# Fitting a nanobody to cobyric acid synthase

A tryptophan on a helix, with a glutamine beside it and a threonine one turn along, marked the site where this nanobody sat. The target was the GATase cobBQ-type domain of cobyric acid synthase from Mycobacterium sp. All the structures and binding effects described here were predicted by computation, and none was measured.

Target sequence: GLRVAAVRLPRISNSTDIEALACEPGVTVRWVTDPADVADADVVVLPGTKATVADLQWLRTAGLAEPIAAHAGAGRPLLGICGGFQMLCRHIDDAVESRAGRVDGLGLLDADIAFAAEKTLRHRTTPLQGYEIHHGQVTRCAADDWAGIGVRRDAVYGTHWHGLFDNDGF

Starting nanobody: QWQLVESGGGLVQAGGSLRLSCTASGFTVRNNGMGWYRQTAGNEREWVAFISKGGSTYYADSVKGRFTISRDNAKNTVYLQMNSLKPEDTAVYYCAAADYDEVTLSWGQGTPVTVSS

Co-folded model of the target and the binder:
């Protein structure tokens, strides 16, 4: 079976995507806070968060950034959803959410994020169905397209879509 | 109750050095991830350095090779040795500890560092 480590951030905004993944046959999902628990995972997921910059601070101080980077460096899939995607980027410009200004992300995706005052809320239909709800906007991207739903670099994936794991065939 | 107290900040000329200290109470630094952050006016706290439970150290690119994080378990204290200081290093420096059980951070009150050109 596939072992998924979902990072338990302090202010997770939407656990529904992770719950949907846990329902998939052959998939085991663990919520993790200890760096040692990341090492055994086949896939690591950074979920959405109500406070991207604050939870990134927690993630770093908890010592999770290094095993996450090692996971990606070993070519193992790493997925960031919404706030988790934003954490994987190089720079986050937050004049709205935390009024923090520019913050370095984990730098595993070559993209930049700026938070807008107006949320993006869209129902999206391609061969896949999903929706977006987020303040973060991609302002610069040197990462590759991921099936029209996000971006990727090697085994690192990022998306603002929610509901993707509810699609059959995904 | 977790408490963190920073000290050692001050005014220093560019190229100079300072050592910041962070003394913990209510928990043991040996058993927790510990980090240093800094904040300038109008910006979010920027991560600077981290030391793991196992003693591994990590640094932001902007300070690599110039700053060293260490700890003294007997004194329950974490240090940040800052060498080759630049005016861009001017900030309030904060110590932080991760609580894995409560999934939260504990912060100190900060110690200001000013690097003059």
């Amino acid at each position: 079976g596939l072992r998924v480590a979902a990072v338990r951030l302090p202010r997770i905004s939407n656990s529904t995507d992770i719950e949907a993944l846990a329902c998939e046959p052959g998939v085991t999902v663990r919520w993790v806070t200890d760096p040692a628990d990341v090492a055994d995972a086949d896939v690591v997921v950074l979920p959405g968060t109500k406070a991207t910059v604050a939870d990134l601070q927690w993630l770093r101080t908890a010592g999770l950034a290094e095993p996450i980077a090692a996971h990606a460096g070993a070519g193992r899939p790493l997925l960031g959803i919404c706030g988790g995607f934003q954490m994987l980027c190089r720079h986050i410009d937050d004049a709205v959410e935390s009024r923090a200004g520019r913050v370095d992300g984990l730098g595993l995706l070559d993209a930049d994020i700026a938070f807008a005052a107006e949320k993006t809320l869209r129902h999206r239909t391609t061969p896949l169905q999903g929706y977006e709800i987020h303040h973060g906007q991609v302002t610069r991207c040197a990462a590759d397209d991921w099936a029209g739903i996000g971006v990727r670099r090697d085994a690192v994936y990022g998306t603002h879509w929610h509901g993707l794991f509810d699609n059959d065939g995904f | 109750q977790w408490q963190l107290v920073e000290s050692g900040g001050g005014l220093v000329q560019a190229g100079g050095s300072l050592r910041l200290s962070c003394t913990a109470s209510g928990f043991t630094v040996r058993n927790n991830g510990m980090g240093w952050y800094r904040q300038t006016a109008g910006n979010e706290r920027e991560w600077v350095a981290f030391i793991s439970k196992g003693g591994s150290t990590y640094y932001a690119d902007s300070v690599k090779g110039r700053f060293t994080i260490s700890r003294d378990n007997a004194k329950n204290t974490v240090y940040l040795q800052m060498n080759s200081l630049k005016p861009e290093d001017t900030a309030v420096y904060y110590c932080a500890a991760a609580d894995y059980d409560e999934v939260t951070l504990s912060w100190g009150q900060g110690t200001p560092v000013t690097v003059s050109s």

Residues are numbered sequentially along each chain, not by an antibody scheme. In the starting model, the binder's third complementarity-determining loop, CDR3, lay against target Trp58, while CDR2 reached the target's Thr61 and Glu66 and the framework met its Gln57. A script chose the substitutions, making each on the best design so far, called the current lead.

## 1. Arg30→Ser

Binder Arg30, in CDR1, had no consistent contact with the target. Against the target, Arg30→Ser made for an essentially unchanged binder in the prediction, and the starting design remained the current lead.

The candidate could not be placed reliably, so the serine's contacts were unknown. The outcome suggested that the arginine had contributed little.

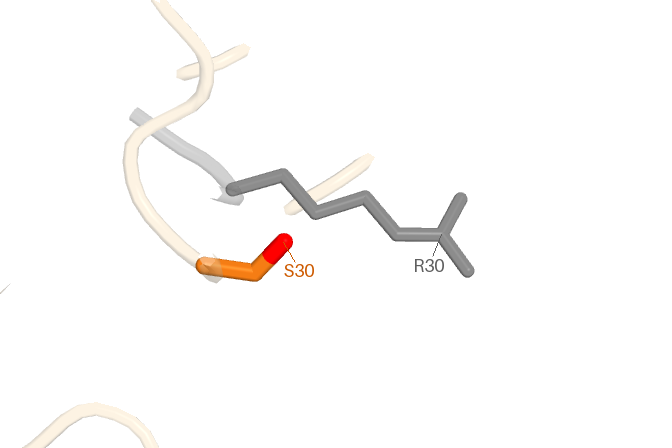
Arg30→Ser, with the old side chain gray and the new one orange; target residues are blue in close-ups, but none is near enough to appear here. Only one of the repeated predictions is pictured each time, with dashes for its possible hydrogen bonds; a bond that most other predictions lack is treated as absent in the text.

## 2. Tyr58→His

Binder Tyr58, in CDR2, rested against target Glu66. Predicted binding after Tyr58→His was about the same, and the tyrosine stayed.

Histidine also lay against Glu66, so one ring could apparently stand in for the other. Among other changes, binder Ser56 gained a hydrogen bond to that glutamate and binder Phe50 lost touch with target Ala62.

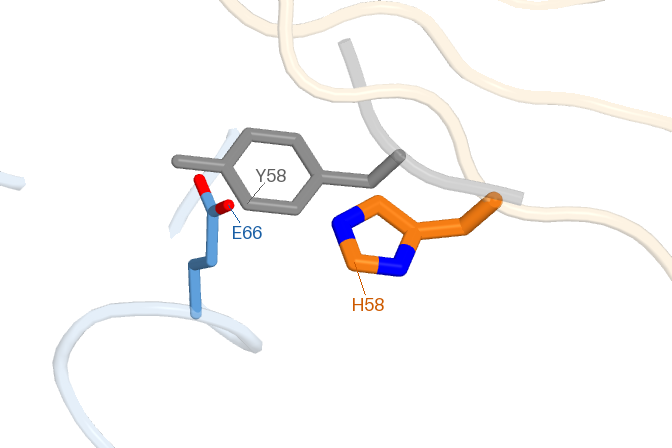
Binder Tyr58→His beside target Glu66.

## 3. Tyr100→Arg

In CDR3, binder Tyr100 touched target Thr33, Pro35 and Ala62, and hydrogen-bonded to the Ala62 backbone. The Tyr100→Arg candidate, modelled with the target, was seemingly no different as a binder and was not kept.

The model was too uncertain to show where the arginine went. Still, losing the ring at no clear cost suggested that it was dispensable.

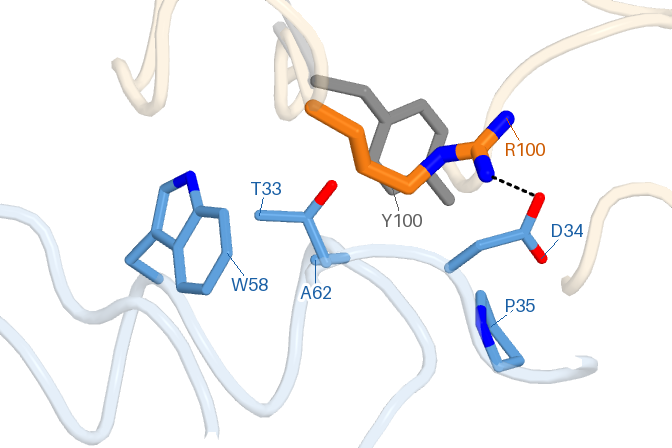
Binder Tyr100→Arg with target Thr33, Asp34, Pro35, Trp58 and Ala62.

## 4. Phe50→Leu

Binder Phe50, in CDR2, lay across target Thr61, Ala62 and Gly63. After Phe50→Leu, the binder was predicted to hold the target more tightly than the current lead did, and the substitution was carried forward.

Leucine met a different part of the helix, target Gln57 and Arg60, and the backbone of binder Arg45 lost its hydrogen bond to Gln57. A smaller, branched hydrophobic group may have fitted the carbon stems of these long side chains better than a flat ring fitted the end of the helix.

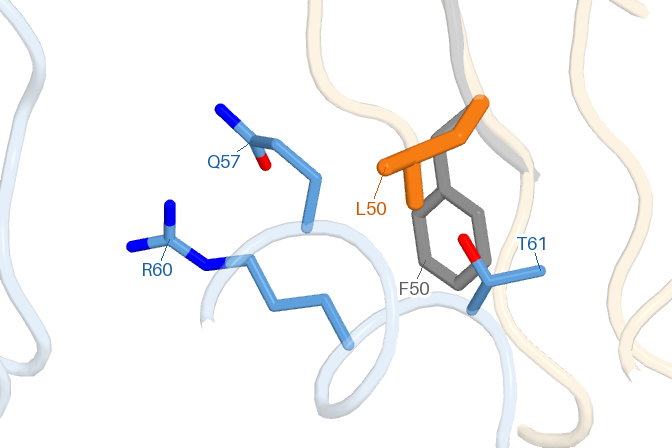
Binder Phe50→Leu with target Gln57, Arg60 and Thr61, the old binder overlaid on the new pose.

## 5. Met34→Thr

Binder Met34, in CDR1, only grazed target Thr61. Met34→Thr made for a better predicted binder, and it joined Leu50 in the current lead.

Threonine's contact with Thr61 was just as faint, but the backbone of binder Lys53 now hydrogen-bonded to the backbone of that target residue. Position 34 usually faces into a nanobody's core, so the benefit was probably indirect, perhaps a change in how the neighbouring loops sat.

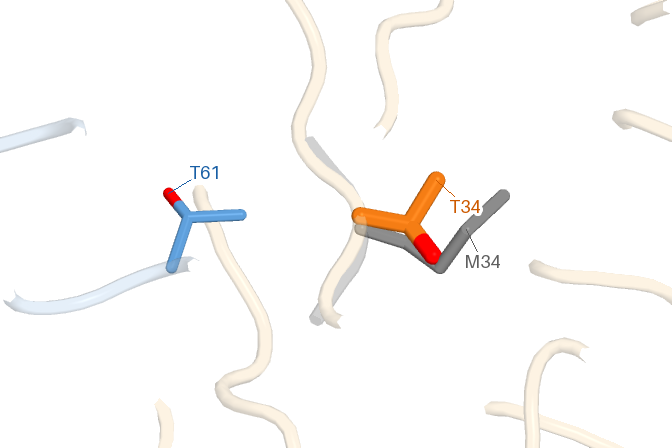
Binder Met34→Thr near target Thr61.

## 6. Ser52→Asn

Binder Ser52, in CDR2, formed a hydrogen bond with target Glu66. Computed binding after Ser52→Asn was reduced, so the serine was retained.

Asparagine still bonded to Glu66, but binder Trp47 and Leu50 parted from target Gln57, and the backbone bond from binder Lys53 to target Thr61 disappeared. Binder Tyr37 picked up contacts with both of those target residues. The longer side chain likely kept its partner at the expense of the surrounding fit.

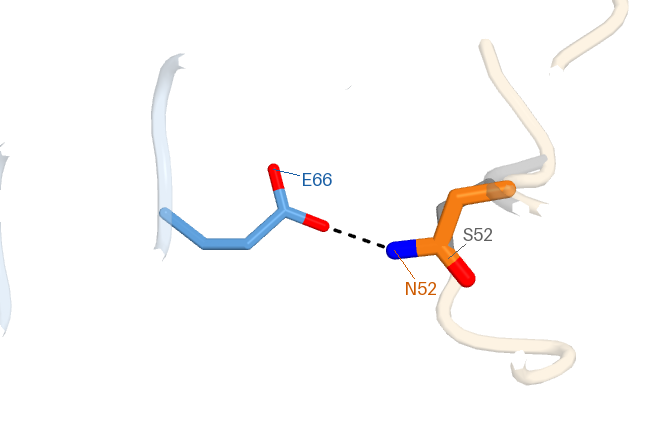
Binder Ser52→Asn beside target Glu66, the old binder overlaid on the new pose.

## 7. Val103→Met

Binder Val103, in CDR3, nestled among target Arg8, Leu9, Pro10, Thr33 and Trp58. After Val103→Met, the binder was expected to hold on far more loosely than the current lead, which kept its valine.

Methionine touched the same residues, but binder Ala98 lost target Ala62 and binder Tyr100 lost target Thr33. The backbone bond to target Thr61 also passed from binder Lys53 to binder Gly33. This hollow probably had room for a compact side chain, and a longer one displaced the loop around it.

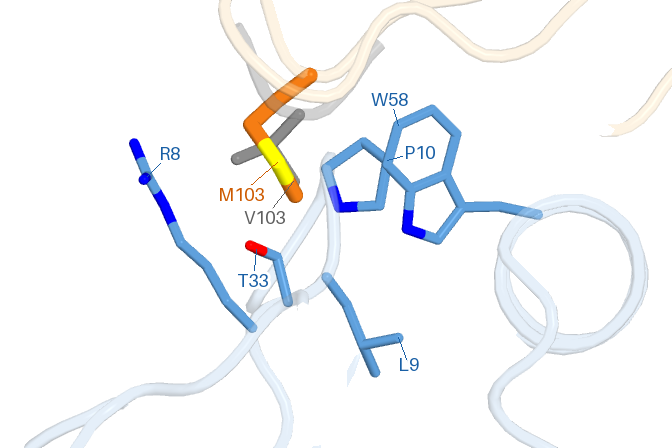
Binder Val103→Met among target Arg8, Leu9, Pro10, Thr33 and Trp58.

## 8. Tyr100→Ala

In the current lead, binder Tyr100 leaned on target Thr33 and Ala62 and still bonded to the Ala62 backbone. Modelled in the complex, the Tyr100→Ala candidate appeared to be a slightly stronger binder. It became the current lead, carrying Thr34, Leu50 and Ala100.

The alanine's backbone hydrogen-bonded to target Thr33, and binder Ser52 came into contact with target Thr61. Removing bulk may have let the loop settle a little closer, which would also explain why the large arginine had brought no gain.

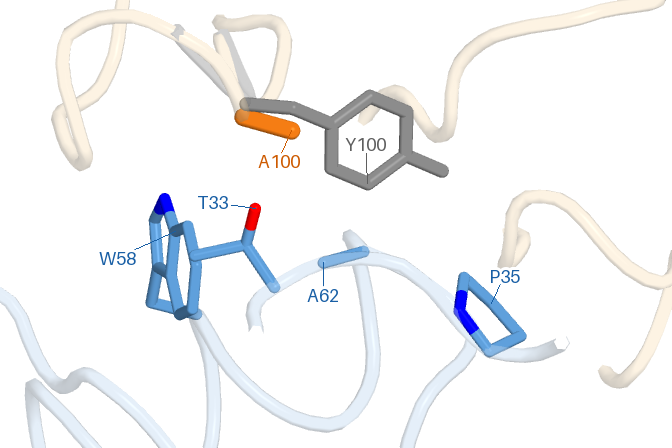
Binder Tyr100→Ala with target Thr33, Pro35, Trp58 and Ala62.

## 9. Thr34→Tyr

Binder Thr34 made only glancing contact with target Thr61. Against the target, Thr34→Tyr made for a far worse predicted binder, and the candidate was dropped.

No dependable pose emerged, so contacts could not explain the result. One possibility was that the ring did not fit the space threonine occupied within the nanobody.

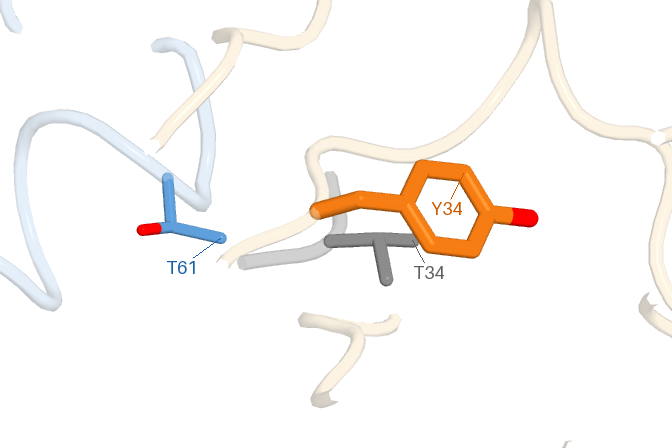
Binder Thr34→Tyr near target Thr61.

## 10. Thr34→Met

This substitution returned binder Thr34, at the edge of contact with target Thr61, to its starting identity. Predicted binding after Thr34→Met was sharply reduced, and threonine stayed.

Methionine again hardly reached Thr61. That target residue lost its contact with binder Ser52, and its backbone bond switched from binder Lys53 to binder Gly33. This supported the inference that position 34 acted through the placement of nearby loops.

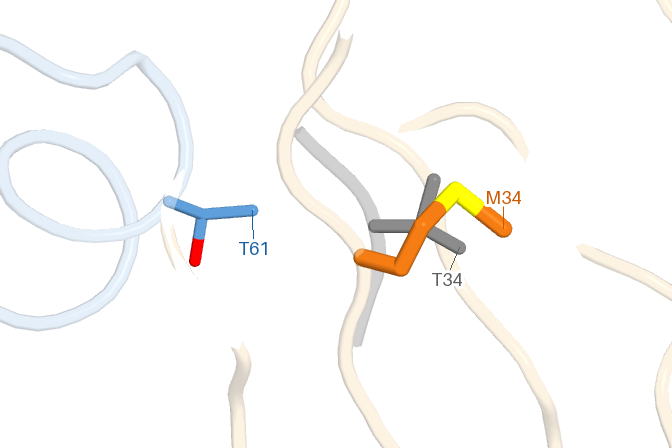
Binder Thr34→Met near target Thr61.

## 11. Lys53→His

Binder Lys53, in CDR2, shared a backbone-to-backbone hydrogen bond with target Thr61. After Lys53→His, the modelled binder held on far more loosely than the current lead, and the substitution was discarded.

Histidine merely brushed target Pro35 and the stretch from Arg60 to Gly63. Binder Gly33 again took over the bond to Thr61, and binder Ala98 lost target Trp58. Although the original bond used only backbone atoms, a stiff ring in place of flexible lysine may have kept that backbone from lining up.

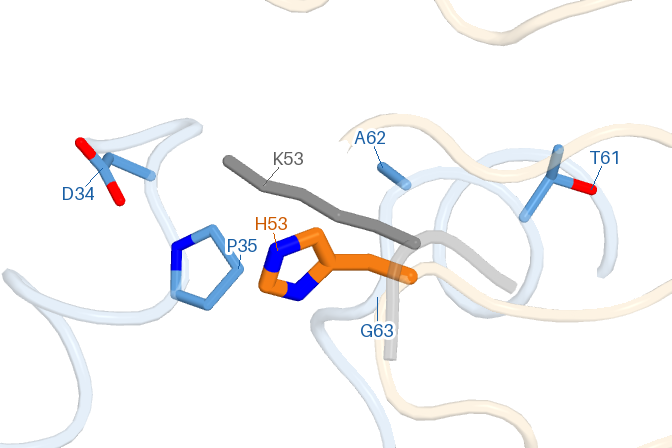
Binder Lys53→His with target Asp34, Pro35, Thr61, Ala62 and Gly63.

## 12. Ser56→Asn

Binder Ser56, also in CDR2, hydrogen-bonded to target Glu66 in the current lead. Ser56→Asn made for a much worse binder by computation and was not adopted.

Asparagine found no lasting partner, and the nanobody shifted. Binder Trp47 and Leu50 left target Gln57, and binder Asn43 left target Arg99, while binder Tyr37 engaged the helix. Serine's short hydroxyl probably met the glutamate at a distance and angle that the amide could not match.

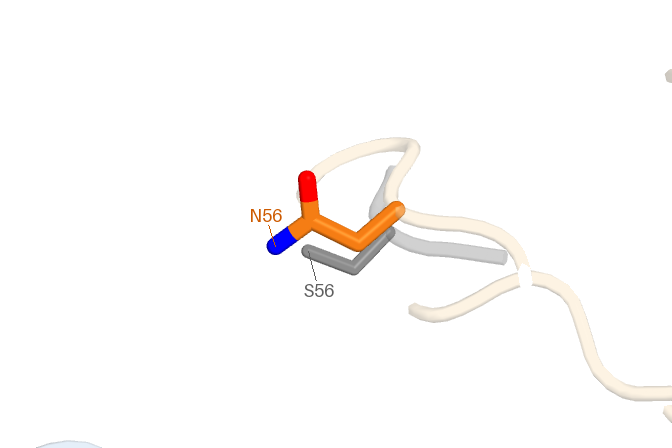
Binder Ser56→Asn, the old binder overlaid on the new pose, with no target residue near enough to draw.

## 13. Tyr58→Lys

By this point, binder Tyr58 rested on target Arg60. Binding after Tyr58→Lys was predicted to be weaker, leaving the current lead in place.

Lysine lay against target Glu66 instead, and the pose moved, again separating binder Trp47 and Leu50 from target Gln57. A ring such as tyrosine, or the histidine tolerated earlier, can sit comfortably near an arginine. A positive lysine may instead have been pushed from Arg60 and drawn toward the glutamate.

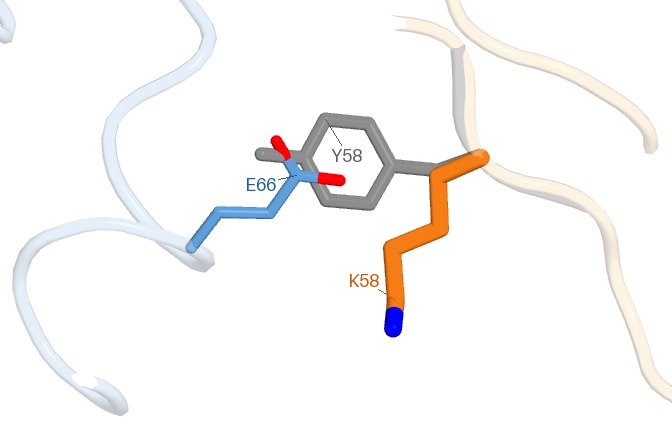
Binder Tyr58→Lys beside target Glu66, the old binder overlaid on the new pose.

## 14. Thr34→Asn

Binder Thr34, which just skimmed target Thr61, was exchanged for a polar residue of similar size. The Thr34→Asn candidate, modelled with the target, appeared to be a far weaker binder and was set aside.

Its placement was too uncertain for contacts to be read. Since asparagine, methionine and tyrosine all trailed threonine, modest size and polarity were apparently not enough. Threonine's branching close to the backbone may have been what mattered.

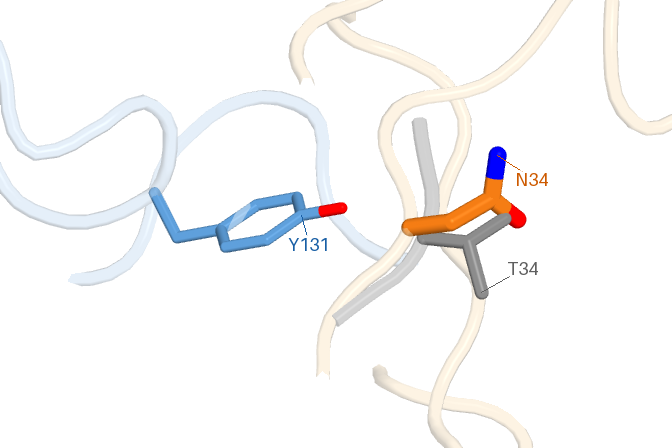
Binder Thr34→Asn with target Tyr131, the old binder overlaid on the new pose.

## What this target wants from a binder

The best design was candidate 8, which carried Met34→Thr/Phe50→Leu/Tyr100→Ala. It was predicted to bind far better than the starting nanobody, and its interface was modelled with moderate confidence.

Final nanobody: QWQLVESGGGLVQAGGSLRLSCTASGFTVRNNGTGWYRQTAGNEREWVALISKGGSTYYADSVKGRFTISRDNAKNTVYLQMNSLKPEDTAVYYCAAADADEVTLSWGQGTPVTVSS

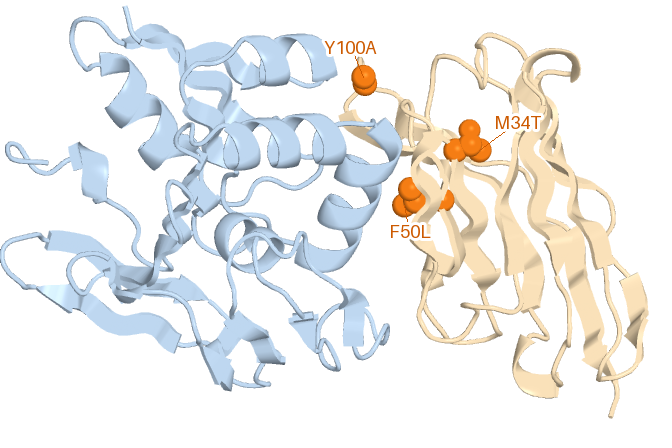
The whole final complex, with the target pale blue, the binder pale orange and the side chains changed by Met34→Thr/Phe50→Leu/Tyr100→Ala as orange spheres.

The predictions favored compact hydrophobic side chains in CDR3. Binder Ala98, Val103 and Leu105 gathered around target Trp58, which also hydrogen-bonded to the backbone of binder Thr104. Valine was strongly preferred to methionine at binder position 103, and alanine slightly preferred to tyrosine at 100, where the backbone bonded to target Thr33.

In CDR2, they favored leucine at 50 against target Gln57 and Arg60, serines at 52 and 56 bonding to target Glu66, lysine at 53 with its backbone on target Thr61, and a ring at 58. Behind these, binder position 34 did best as threonine despite scarcely meeting the target. The framework added contacts that no substitution tested, pairing binder Asn43, Trp47 and Lys64 with target Arg99, Gln57 and Asp104 respectively, though binder Asp61 also put a like charge near Asp104.

The models argued against lengthening the binder's side chains at 52, 56 or 103, placing histidine at 53 or lysine at 58, and replacing Thr34 with methionine, tyrosine or asparagine. Even a substitution that kept its own contacts could weaken predicted binding, apparently by disturbing how its neighbours sat on the helix.